The target is a carboxymuconolactone decarboxylase-like domain-containing protein from Sordariomycetes, and this sequence may be one domain of it.

Target sequence: MARLPYPEPQAKGLNVLKQFAHTPATAKHWGSIGAAQFKDLELSNKNRELSILLSTSKFRSSYEFSHHVPVSTKEGVTDAQREVLAQAGKQKGFLAGKDGSGQLKDLFTQKERTLLVFLEAVIEGPEVDDKVFAGAKAELSDREIVELITLQGFYYTCSRMTTVLNIGLDSFAKPAKL

Starting binder, a minibinder of 64 residues: MTVEEIKKALESSGIKDEEEFFDVFFKVKKQIIKEFDGDYDKLADRLIDMFDAFNEYYEKHFLN

Modelled complex:
């Protein structure tokens, strides 16, 4: 049961989105940022979904991770990839360690591994080591680097909304165990 | 797509299982995104309408 009542009469959309109505000065801007991220990133749709799955796993939001299972599947994220990302939230440096020992190269492309290791470092921050950042610069555009930073920040907010307020899954979401 | 068009797409879809539900879901989402006219507030509103309609449909047809 959610810790805050859903604002009335505004009871539209996803449960996490309904809770943003408690902050009316910014609620519509949060929605517009979310929409823009689905429509107009330079990050590919697959890379966006890989990033969201890693972020929400690290932030321990089963709500957000679960809601992204169908869309990530549609965008080409495999069950094996999603399982690795679900595990990544359980341990600091998980992806950096697996990449460093060569354990990810049959599962993710070089660009995907670089993206995920960089994003893990951003999330775990506050700083990113020079070597990790240089790796990101070699594979990602400046725009993609900034999009990763802003995307995880957006999903940190959504994830904390769900975990702090105990927001339940929407009816069509399939539960994913984190 | 308007709310009414979304509901008509659902009513006429012949959805039999969850796989078909998500097939229609992503088809409607793609159409809403394709209709983008530069107004992200409007896009957000249309996506919210979509989530609401599909959530209601799922509850009616898969949970009851």
């Amino acid at each position: 049961m959610a810790r805050l009542p859903y604002p009335e009469p505004q009871a539209k959309g996803l449960n996490v989105l309904k809770q943003f109505a408690h902050t009316p000065a910014t609620a519509k801007h949060w929605g517009s940022i979310g929409a823009a991220q689905f429509k107009d990133l330079e990050l590919s749709n697959k890379n966006r979904e890989l990033s969201i799955l890693l972020s929400t796993s690290k932030f321990r939001s089963s709500y957000e991770f679960s809601h992204h299972v169908p869309v990530s599947t549609k965008e080409g994220v495999t069950d094996a990839q999603r399982e690795v990302l679900a595990q990544a939230g359980k341990q600091k440096g998980f992806l950096a360690g697996k990449d460093g020992s060569g354990q990810l190269k049959d599962l993710f492309t070089q660009k995907e591994r670089t993206l995920l290791v960089f994003l893990e470092a951003v999330i775990e921050g506050p700083e990113v080591d020079d070597k990790v950042f240089a790796g990101a610069k070699a594979e990602l555009s400046d725009r993609e680097i900034v999009e990763l930073i802003t995307l995880q920040g957006f999903y940190y907010t959504c994830s904390r909304m769900t975990t702090v307020l105990n927001i339940g899954l929407d009816s069509f979401a399939k539960p994913a165990k984190l | 797509m308007t709310v009414e068009e979304i509901k008509k797409a659902l009513e006429s879809s012949g959805i039999k299982d969850e796989e078909e539900f998500f097939d229609v879901f992503f088809k409607v989402k793609k159409q809403i995104i394709k209709e983008f006219d530069g107004d992200y507030d409007k896009l957000a509103d249309r996506l919210i309408d979509m989530f609401d309609a599909f959530n209601e449909y799922y509850e009616k047809h898969f949970l009851n």

Everything here, structures and outcomes alike, is a model's prediction; no experiment has checked it.

The site is mostly helical, with two loop stretches at its edges. Its surface is rich in lysine: Lys12, Lys18, Lys28, Lys39, Lys74 and Lys174. Between the charges lie small or greasy patches, such as Ala35, Ala36, Pro70 and Phe172. The binder meets this surface with its second and third helices. In each round, mutations are made on the best design so far, which we call the baseline. As each one comes up, try to guess how it fares.

## Round 1: positions 41, 43 and 55

We begin on binder helix 3 with Asp41→Glu + Leu43→Val + Asn55→Glu. Asp41 forms a salt bridge with the target's Lys28 and a hydrogen bond with Ser32. Leu43 packs against Ala35 and Lys39. Asn55 hydrogen-bonds to Ser171 and rests on Phe172.

The variant ranks worse, so the baseline stays. Glu41 loses the salt bridge, Val43 no longer reaches Lys39, and Glu55 sits near the target's Asp170. Repulsion between those two acids is a likely part of the cost.

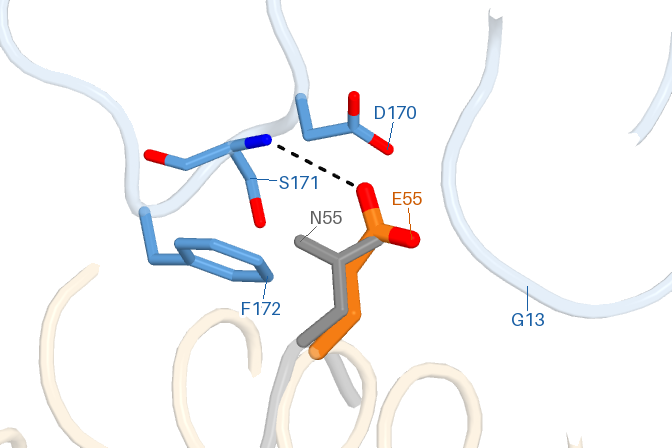
Asn55→Glu beside the target's Gly13, Asp170, Ser171 and Phe172, with the old side chain in gray, the new one in orange and the target in blue. Here and below, any dashes link polar atoms that lie close in one sampled model; the text follows the consensus of the predictions, so the two can differ.

## Round 2: positions 40 and 63

Next comes Tyr40→Phe + Leu63→Tyr. Tyr40, on helix 3, packs on the target's Ala36 and Asp40 and hydrogen-bonds to Asp40. Leu63, near the end of the chain, only grazes Ser171.

Predicted affinity decreases sharply, and the baseline is kept. Phe40 still packs on the same patch but cannot make the hydrogen bond, while Tyr63 finds no lasting contact. The missing hydroxyl is the likelier culprit, though the two mutations were not separated.

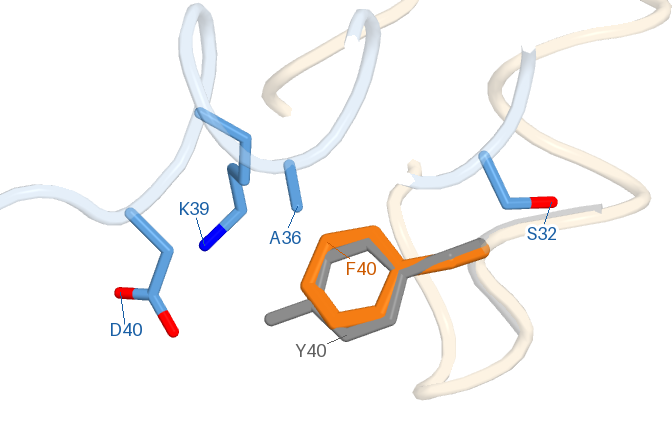
Tyr40→Phe with the target's Ser32, Ala36, Lys39 and Asp40.

## Round 3: positions 25 and 43

Phe25→Ser + Leu43→Arg touches both helices. Phe25, on helix 2, lightly brushes the target's Phe172. Leu43 packs on Ala35 and Lys39.

This one is predicted to bind far more weakly, and we return to the baseline. The model no longer places the binder with confidence, so there are no new contacts to read. Arg43 would put a positive charge beside Lys39, which probably hurts.

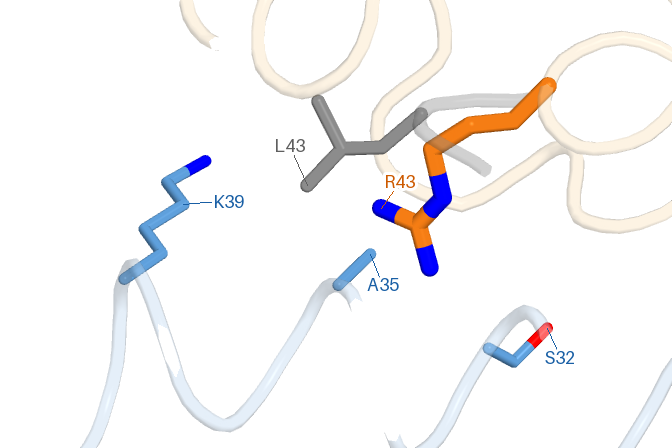
Leu43→Arg with the target's Ser32, Ala35 and Lys39.

## Round 4: positions 21, 22 and 47

Now three greasy residues change: Phe21→Met + Phe22→Leu + Leu47→Ile. On helix 2, Phe21 packs on the target's Phe172, and Phe22 on both Pro70 and Phe172. Leu47, on helix 3, packs on Ala35.

The trio ranks worse than the baseline, which carries on unchanged. Met21 scarcely meets Phe172, and Leu22 keeps Pro70 but loses Phe172. Ile47 holds its contact. Losing aromatic surface next to Phe172 is the plausible reason.

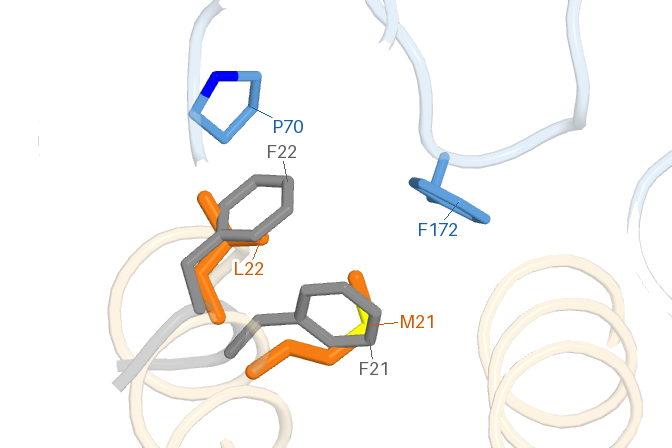
Phe22→Leu and Phe21→Met with the target's Pro70 and Phe172.

## Round 5: positions 18, 44 and 59

Here we have Glu18→Gln + Ala44→Asp + Glu59→Leu. Glu18, on helix 2, forms a salt bridge with the target's Lys174. On helix 3, Ala44 packs on Gly31 and Glu59 on Ser171.

Predicted affinity falls a long way, and the baseline holds. The binding pose is no longer confident, so individual contacts can't be judged. Two acids are lost and a charge enters a snug, nonpolar spot; either could contribute.

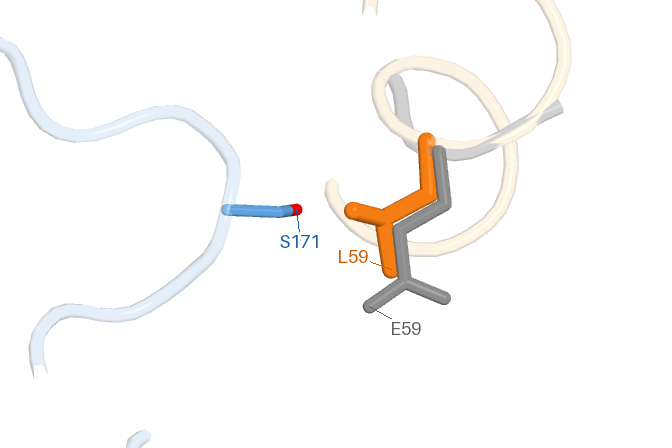
Glu59→Leu near the target's Ser171, with the variant laid onto the earlier design's pose.

## Round 6: positions 33, 40 and 41

The next set is Ile33→Phe + Tyr40→Glu + Asp41→Glu. Ile33, on helix 2, packs on the target's Lys39. Tyr40 packs on Ala36 and hydrogen-bonds to Asp40, while Asp41 pairs with Lys28 and Ser32.

The variant ranks far worse, leaving the baseline in place. Again the model gives no trustworthy placement. Glu40 would bring a negative charge up to the target's Asp40, a likely source of trouble. What Phe33 does by itself stays unknown here.

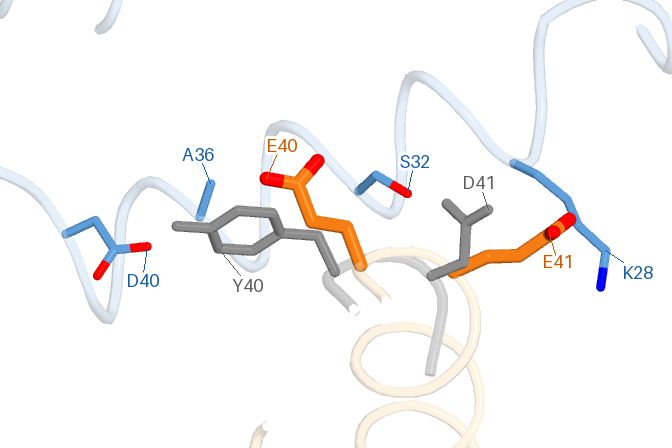
Tyr40→Glu and Asp41→Glu with the target's Lys28, Ser32, Ala36 and Asp40.

## Round 7: positions 18 and 52

Two acids go in Glu18→Trp + Asp52→Asn. Glu18 has its salt bridge with the target's Lys174. Asp52, on helix 3, packs on Lys12 and hydrogen-bonds to the backbone of Gly13.

This pair is predicted to bind much more weakly, and the baseline remains. Trp18 lies against Lys174, and Asn52 keeps both of its contacts, but neighboring Phe51 loses Gly13 and Leu17. Less negative charge facing the target's lysines may explain part of the drop.

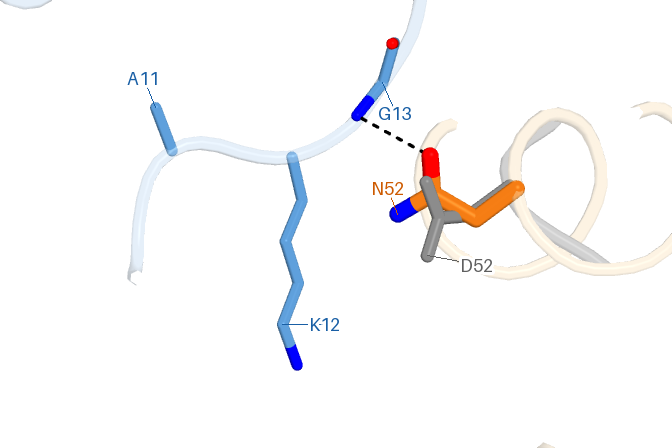
Asp52→Asn with the target's Ala11, Lys12 and Gly13.

## Round 8: positions 22 and 55

Round 8 is Phe22→Trp + Asn55→His. Phe22 packs on the target's Pro70 and Phe172; Asn55 hydrogen-bonds to Ser171 and packs on Phe172.

Predicted affinity is about the same, and without a gain the baseline stays. Trp22 covers the same two residues. His55 keeps a hydrogen bond to Ser171 and packs on Asp170 and Phe172. Both replacements preserve the general character of the contact, which fits the flat result.

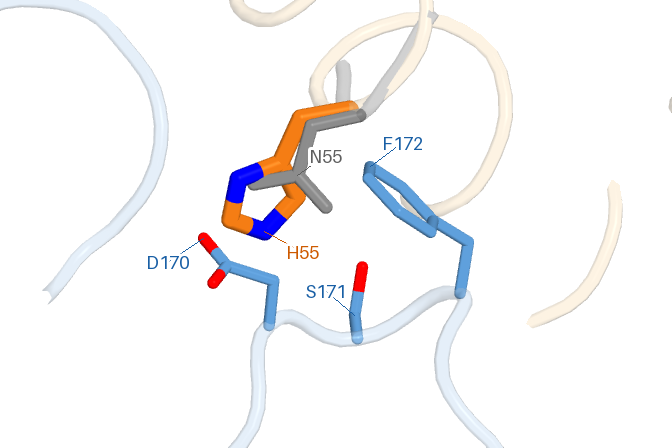
Asn55→His with the target's Asp170, Ser171 and Phe172.

## Round 9: positions 40, 43 and 55

Back to helix 3, with Tyr40→Asp + Leu43→Ala + Asn55→Glu. In the baseline, Tyr40 packs on the target's Ala36 and hydrogen-bonds to Asp40, Leu43 covers Ala35 and Lys39, and Asn55 holds Ser171.

The set ranks far worse, so nothing is carried forward. The pose is not confident enough to read contacts. The probable problem is charge, since new acids would face the target's Asp40 and Asp170, with Leu43's greasy surface trimmed as well.

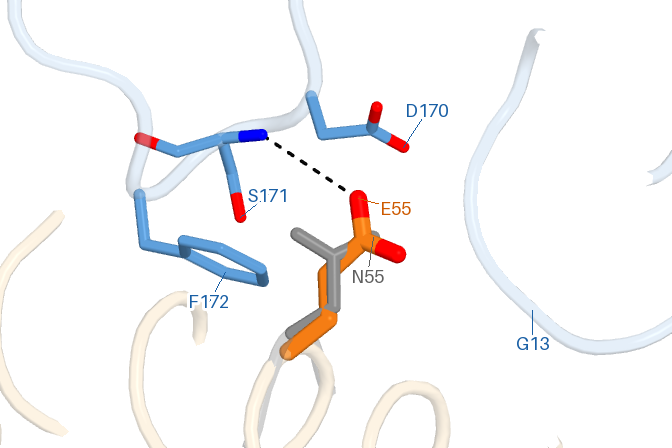
Asn55→Glu with the target's Gly13, Asp170, Ser171 and Phe172.

## Round 10: positions 18, 22 and 55

Now Glu18→Asp + Phe22→Tyr + Asn55→Lys. Glu18 forms its salt bridge with the target's Lys174, Phe22 packs on Pro70 and Phe172, and Asn55 bonds to Ser171.

This variant is predicted to bind more tightly and becomes the new baseline. Lys55 forms a salt bridge with Asp170 and hydrogen bonds with Asn15 and the backbone of Gly13, despite Lys18 nearby. Tyr22 keeps its packing and adds a hydrogen bond to the backbone of Phe172. Asp18 only skims Lys174. The opposite charges at Lys55 and Asp170 probably help, but the three mutations share the credit.

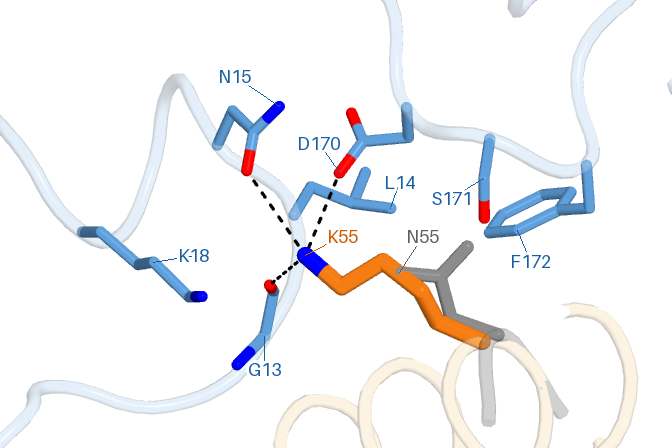
Asn55→Lys with the target's Gly13, Leu14, Asn15, Lys18, Asp170, Ser171 and Phe172.

## Round 11: positions 18, 40 and 47

On the new baseline we try Asp18→Tyr + Tyr40→His + Leu47→Tyr. Asp18 has only light contact with the target's Lys174. Tyr40 packs on Ala36 and hydrogen-bonds to Asp40, and Leu47 packs on Ala35.

Predicted affinity decreases, and the round 10 design stays as baseline. Tyr18 gains packing and hydrogen bonds at Phe172 and Lys174, but Tyr22 loses its own bond there. His40 keeps the bond to Asp40, Tyr47 still meets Ala35, and Asp49 loses a salt bridge with Lys12. These mixed contacts don't settle the cause.

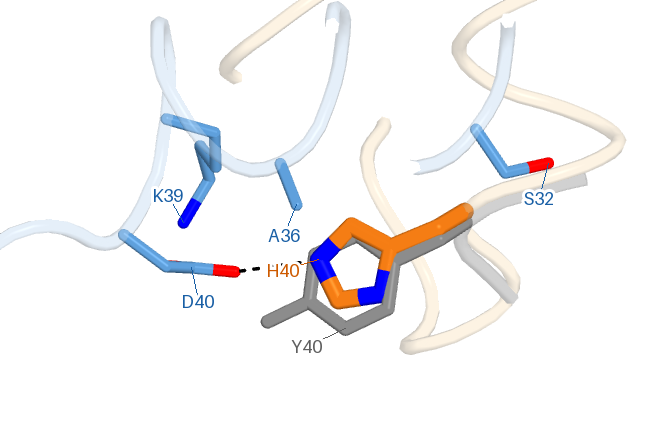
Tyr40→His with the target's Ser32, Ala36, Lys39 and Asp40.

## Round 12: positions 36, 55 and 58

Phe36→Met + Lys55→Leu + Tyr58→Phe follows. Phe36, in the loop between the helices, packs on the target's Lys39. Lys55 has its salt bridge with Asp170, and Tyr58 packs on Ser171 and Phe172.

It ranks far worse, and the baseline is untouched. No confident placement survives. Leu55 cannot pair with Asp170, which is a reasonable suspect, though not an isolated one.

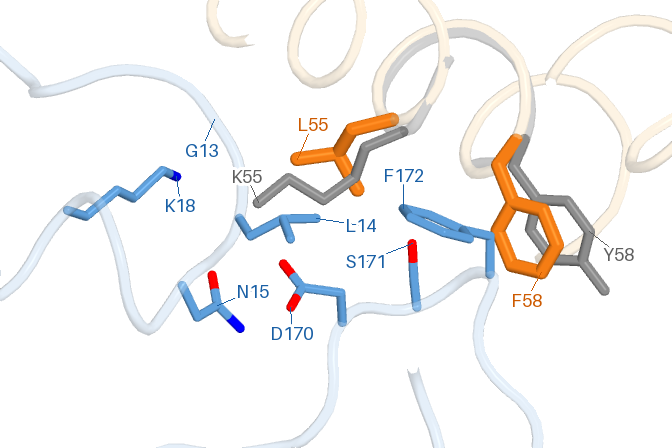
Lys55→Leu and Tyr58→Phe with the target's Gly13, Leu14, Asn15, Lys18, Asp170, Ser171 and Phe172, the variant laid onto the earlier design's pose.

## Round 13: positions 29, 30 and 48

This round is Lys29→Arg + Lys30→Asp + Ile48→Ala. Lys29, on helix 2, just grazes the target's Phe38 and Val71, and Lys30 has no steady contact. Ile48, on helix 3, packs on Lys12.

Predicted affinity increases, giving us a new baseline. Arg29 forms a salt bridge with Glu75, though Arg48 and Lys74 are close by. Asp30 forms one with Lys74, and the smaller Ala48 still packs on Lys12. Better charge matching on helix 2 is the likely benefit, with Ala48's share unresolved.

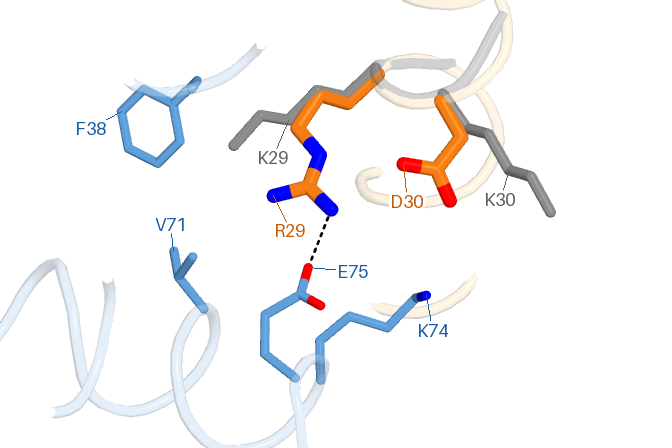
Lys29→Arg and Lys30→Asp with the target's Phe38, Val71, Lys74 and Glu75.

## Round 14: positions 30, 36 and 55

From there, Asp30→Pro + Phe36→Ile + Lys55→Phe. Asp30 has its salt bridge with the target's Lys74, Phe36 packs on Lys39, and Lys55 pairs with Asp170 and hydrogen-bonds to Asn15.

The variant ranks worse, and the round 13 baseline continues. Pro30 touches nothing steadily, and Phe55 keeps only its packing on Phe172. Ile36 offers a backbone hydrogen bond to Lys39 instead of side-chain packing. The salt bridges lost at 30 and 55 are the plain inference.

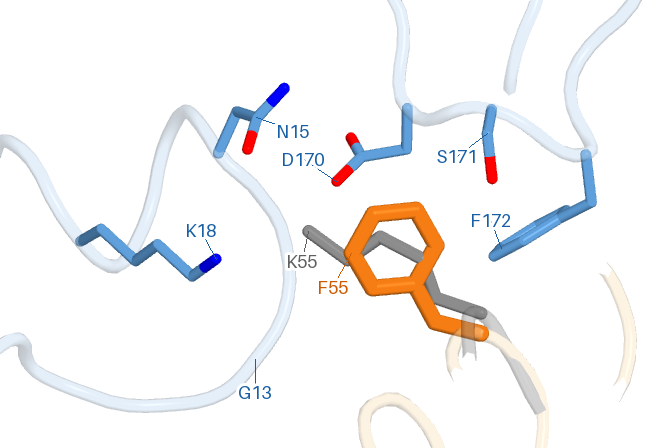
Lys55→Phe with the target's Gly13, Asn15, Lys18, Asp170, Ser171 and Phe172.

## Round 15: positions 29, 36 and 44

Arg29→Asn + Phe36→Leu + Ala44→Gly comes next. Arg29 holds its salt bridge with the target's Glu75, Phe36 packs on Lys39, and Ala44 sits lightly against Gly31, Ser32 and Ala35.

It is predicted to bind more weakly, so the baseline keeps its place. Asn29 has no steady contact, Leu36 hardly meets Lys39, and Gly44 loses Ser32. Giving up the charge pair with Glu75 probably matters, along with the reduced side-chain surface.

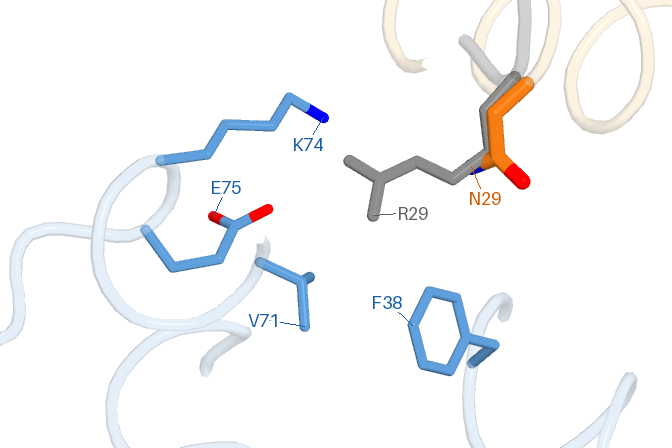
Arg29→Asn with the target's Phe38, Val71, Lys74 and Glu75.

## Round 16: positions 33 and 41

Two positions return in Ile33→Phe + Asp41→Phe. Ile33 packs on the target's Lys39. Asp41 forms a salt bridge with Lys28 and a hydrogen bond with Ser32.

The pair ranks better and becomes the baseline. Phe33 now covers Phe38 as well as Lys39. Phe41 gives up the salt bridge and hydrogen bond but packs across Lys28, His29 and Ser32. Broader aromatic packing seems to outweigh the lost polar contacts, though we can't divide the gain between the two.

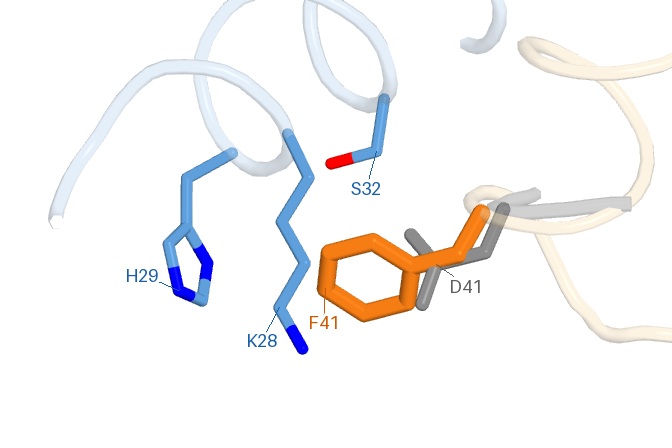
Asp41→Phe with the target's Lys28, His29 and Ser32.

## Round 17: positions 48, 52 and 59

On that design we place Ala48→Gln + Asp52→Arg + Glu59→His. Ala48 packs on the target's Lys12. Asp52 does too, and hydrogen-bonds to the backbone of Gly13. Glu59 packs on and hydrogen-bonds to Ser171.

Predicted affinity decreases, and the baseline stands. Gln48 shifts to Leu17, Arg52 loses the Gly13 bond, and His59 barely meets Ser171. Asp45 and Asp49 also lose their salt bridges with Lys12. A positive Arg52 beside Lys12 is a likely cause.

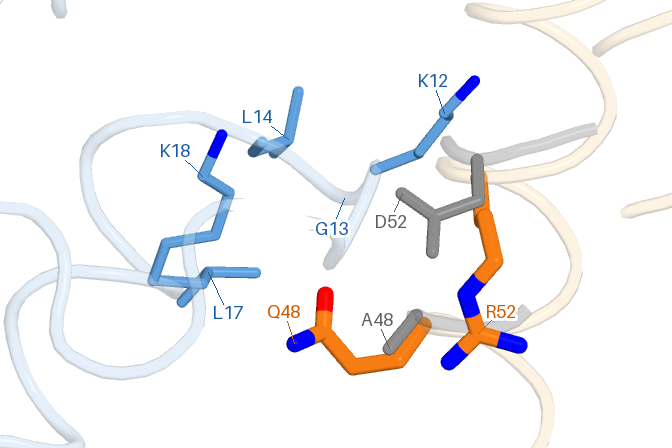
Asp52→Arg and Ala48→Gln with the target's Lys12, Gly13, Leu14, Leu17 and Lys18.

## The final design

The best design overall is the one from round 16, predicted to bind far more tightly than the start.

Final binder: MTVEEIKKALESSGIKDDEEFYDVFFKVRDQIFKEFDGDYFKLADRLADMFDAFKEYYEKHFLN

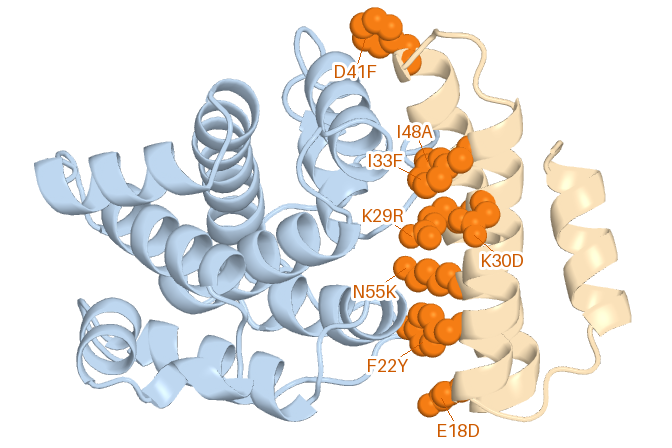
The whole final complex, with the target in pale blue, the binder in pale orange and the side chains that differ from the start as orange spheres.

## What this target wants

The predictions favor an aromatic face on helix 2. Phe21, Tyr22 and Phe26 cover the target's Pro70 and Phe172 region, and Phe33 covers Phe38 and Lys39. At 22, Trp holds level within its pair, while Leu appears only in a losing set. Phe36 is worth keeping, since every set that replaces it ranks worse.

On helix 3, they favor Tyr at 40, for packing plus a hydrogen bond to the target's Asp40; Phe, His and acids all come in losing sets. Leu43 and Leu47 suit the patch around Ala35, and small Ala44 suits Gly31. At 41, Phe arrives with a gain and Glu only with losses.

Charge should mirror the target. Acids at 45, 49 and 52 suit Lys12, and an acid at 18 suits Lys174. Lys55 answers Asp170, where Glu, Leu and Phe all sit in losing sets. Arg29 answers Glu75, and Asp30 can reach Lys74.

What to avoid is an acid near the target's Asp40 or Asp170, added positive charge near Lys12 or Lys39, and trimmed aromatics around Phe172. Because every round combined mutations, these are leanings for each position, not isolated effects.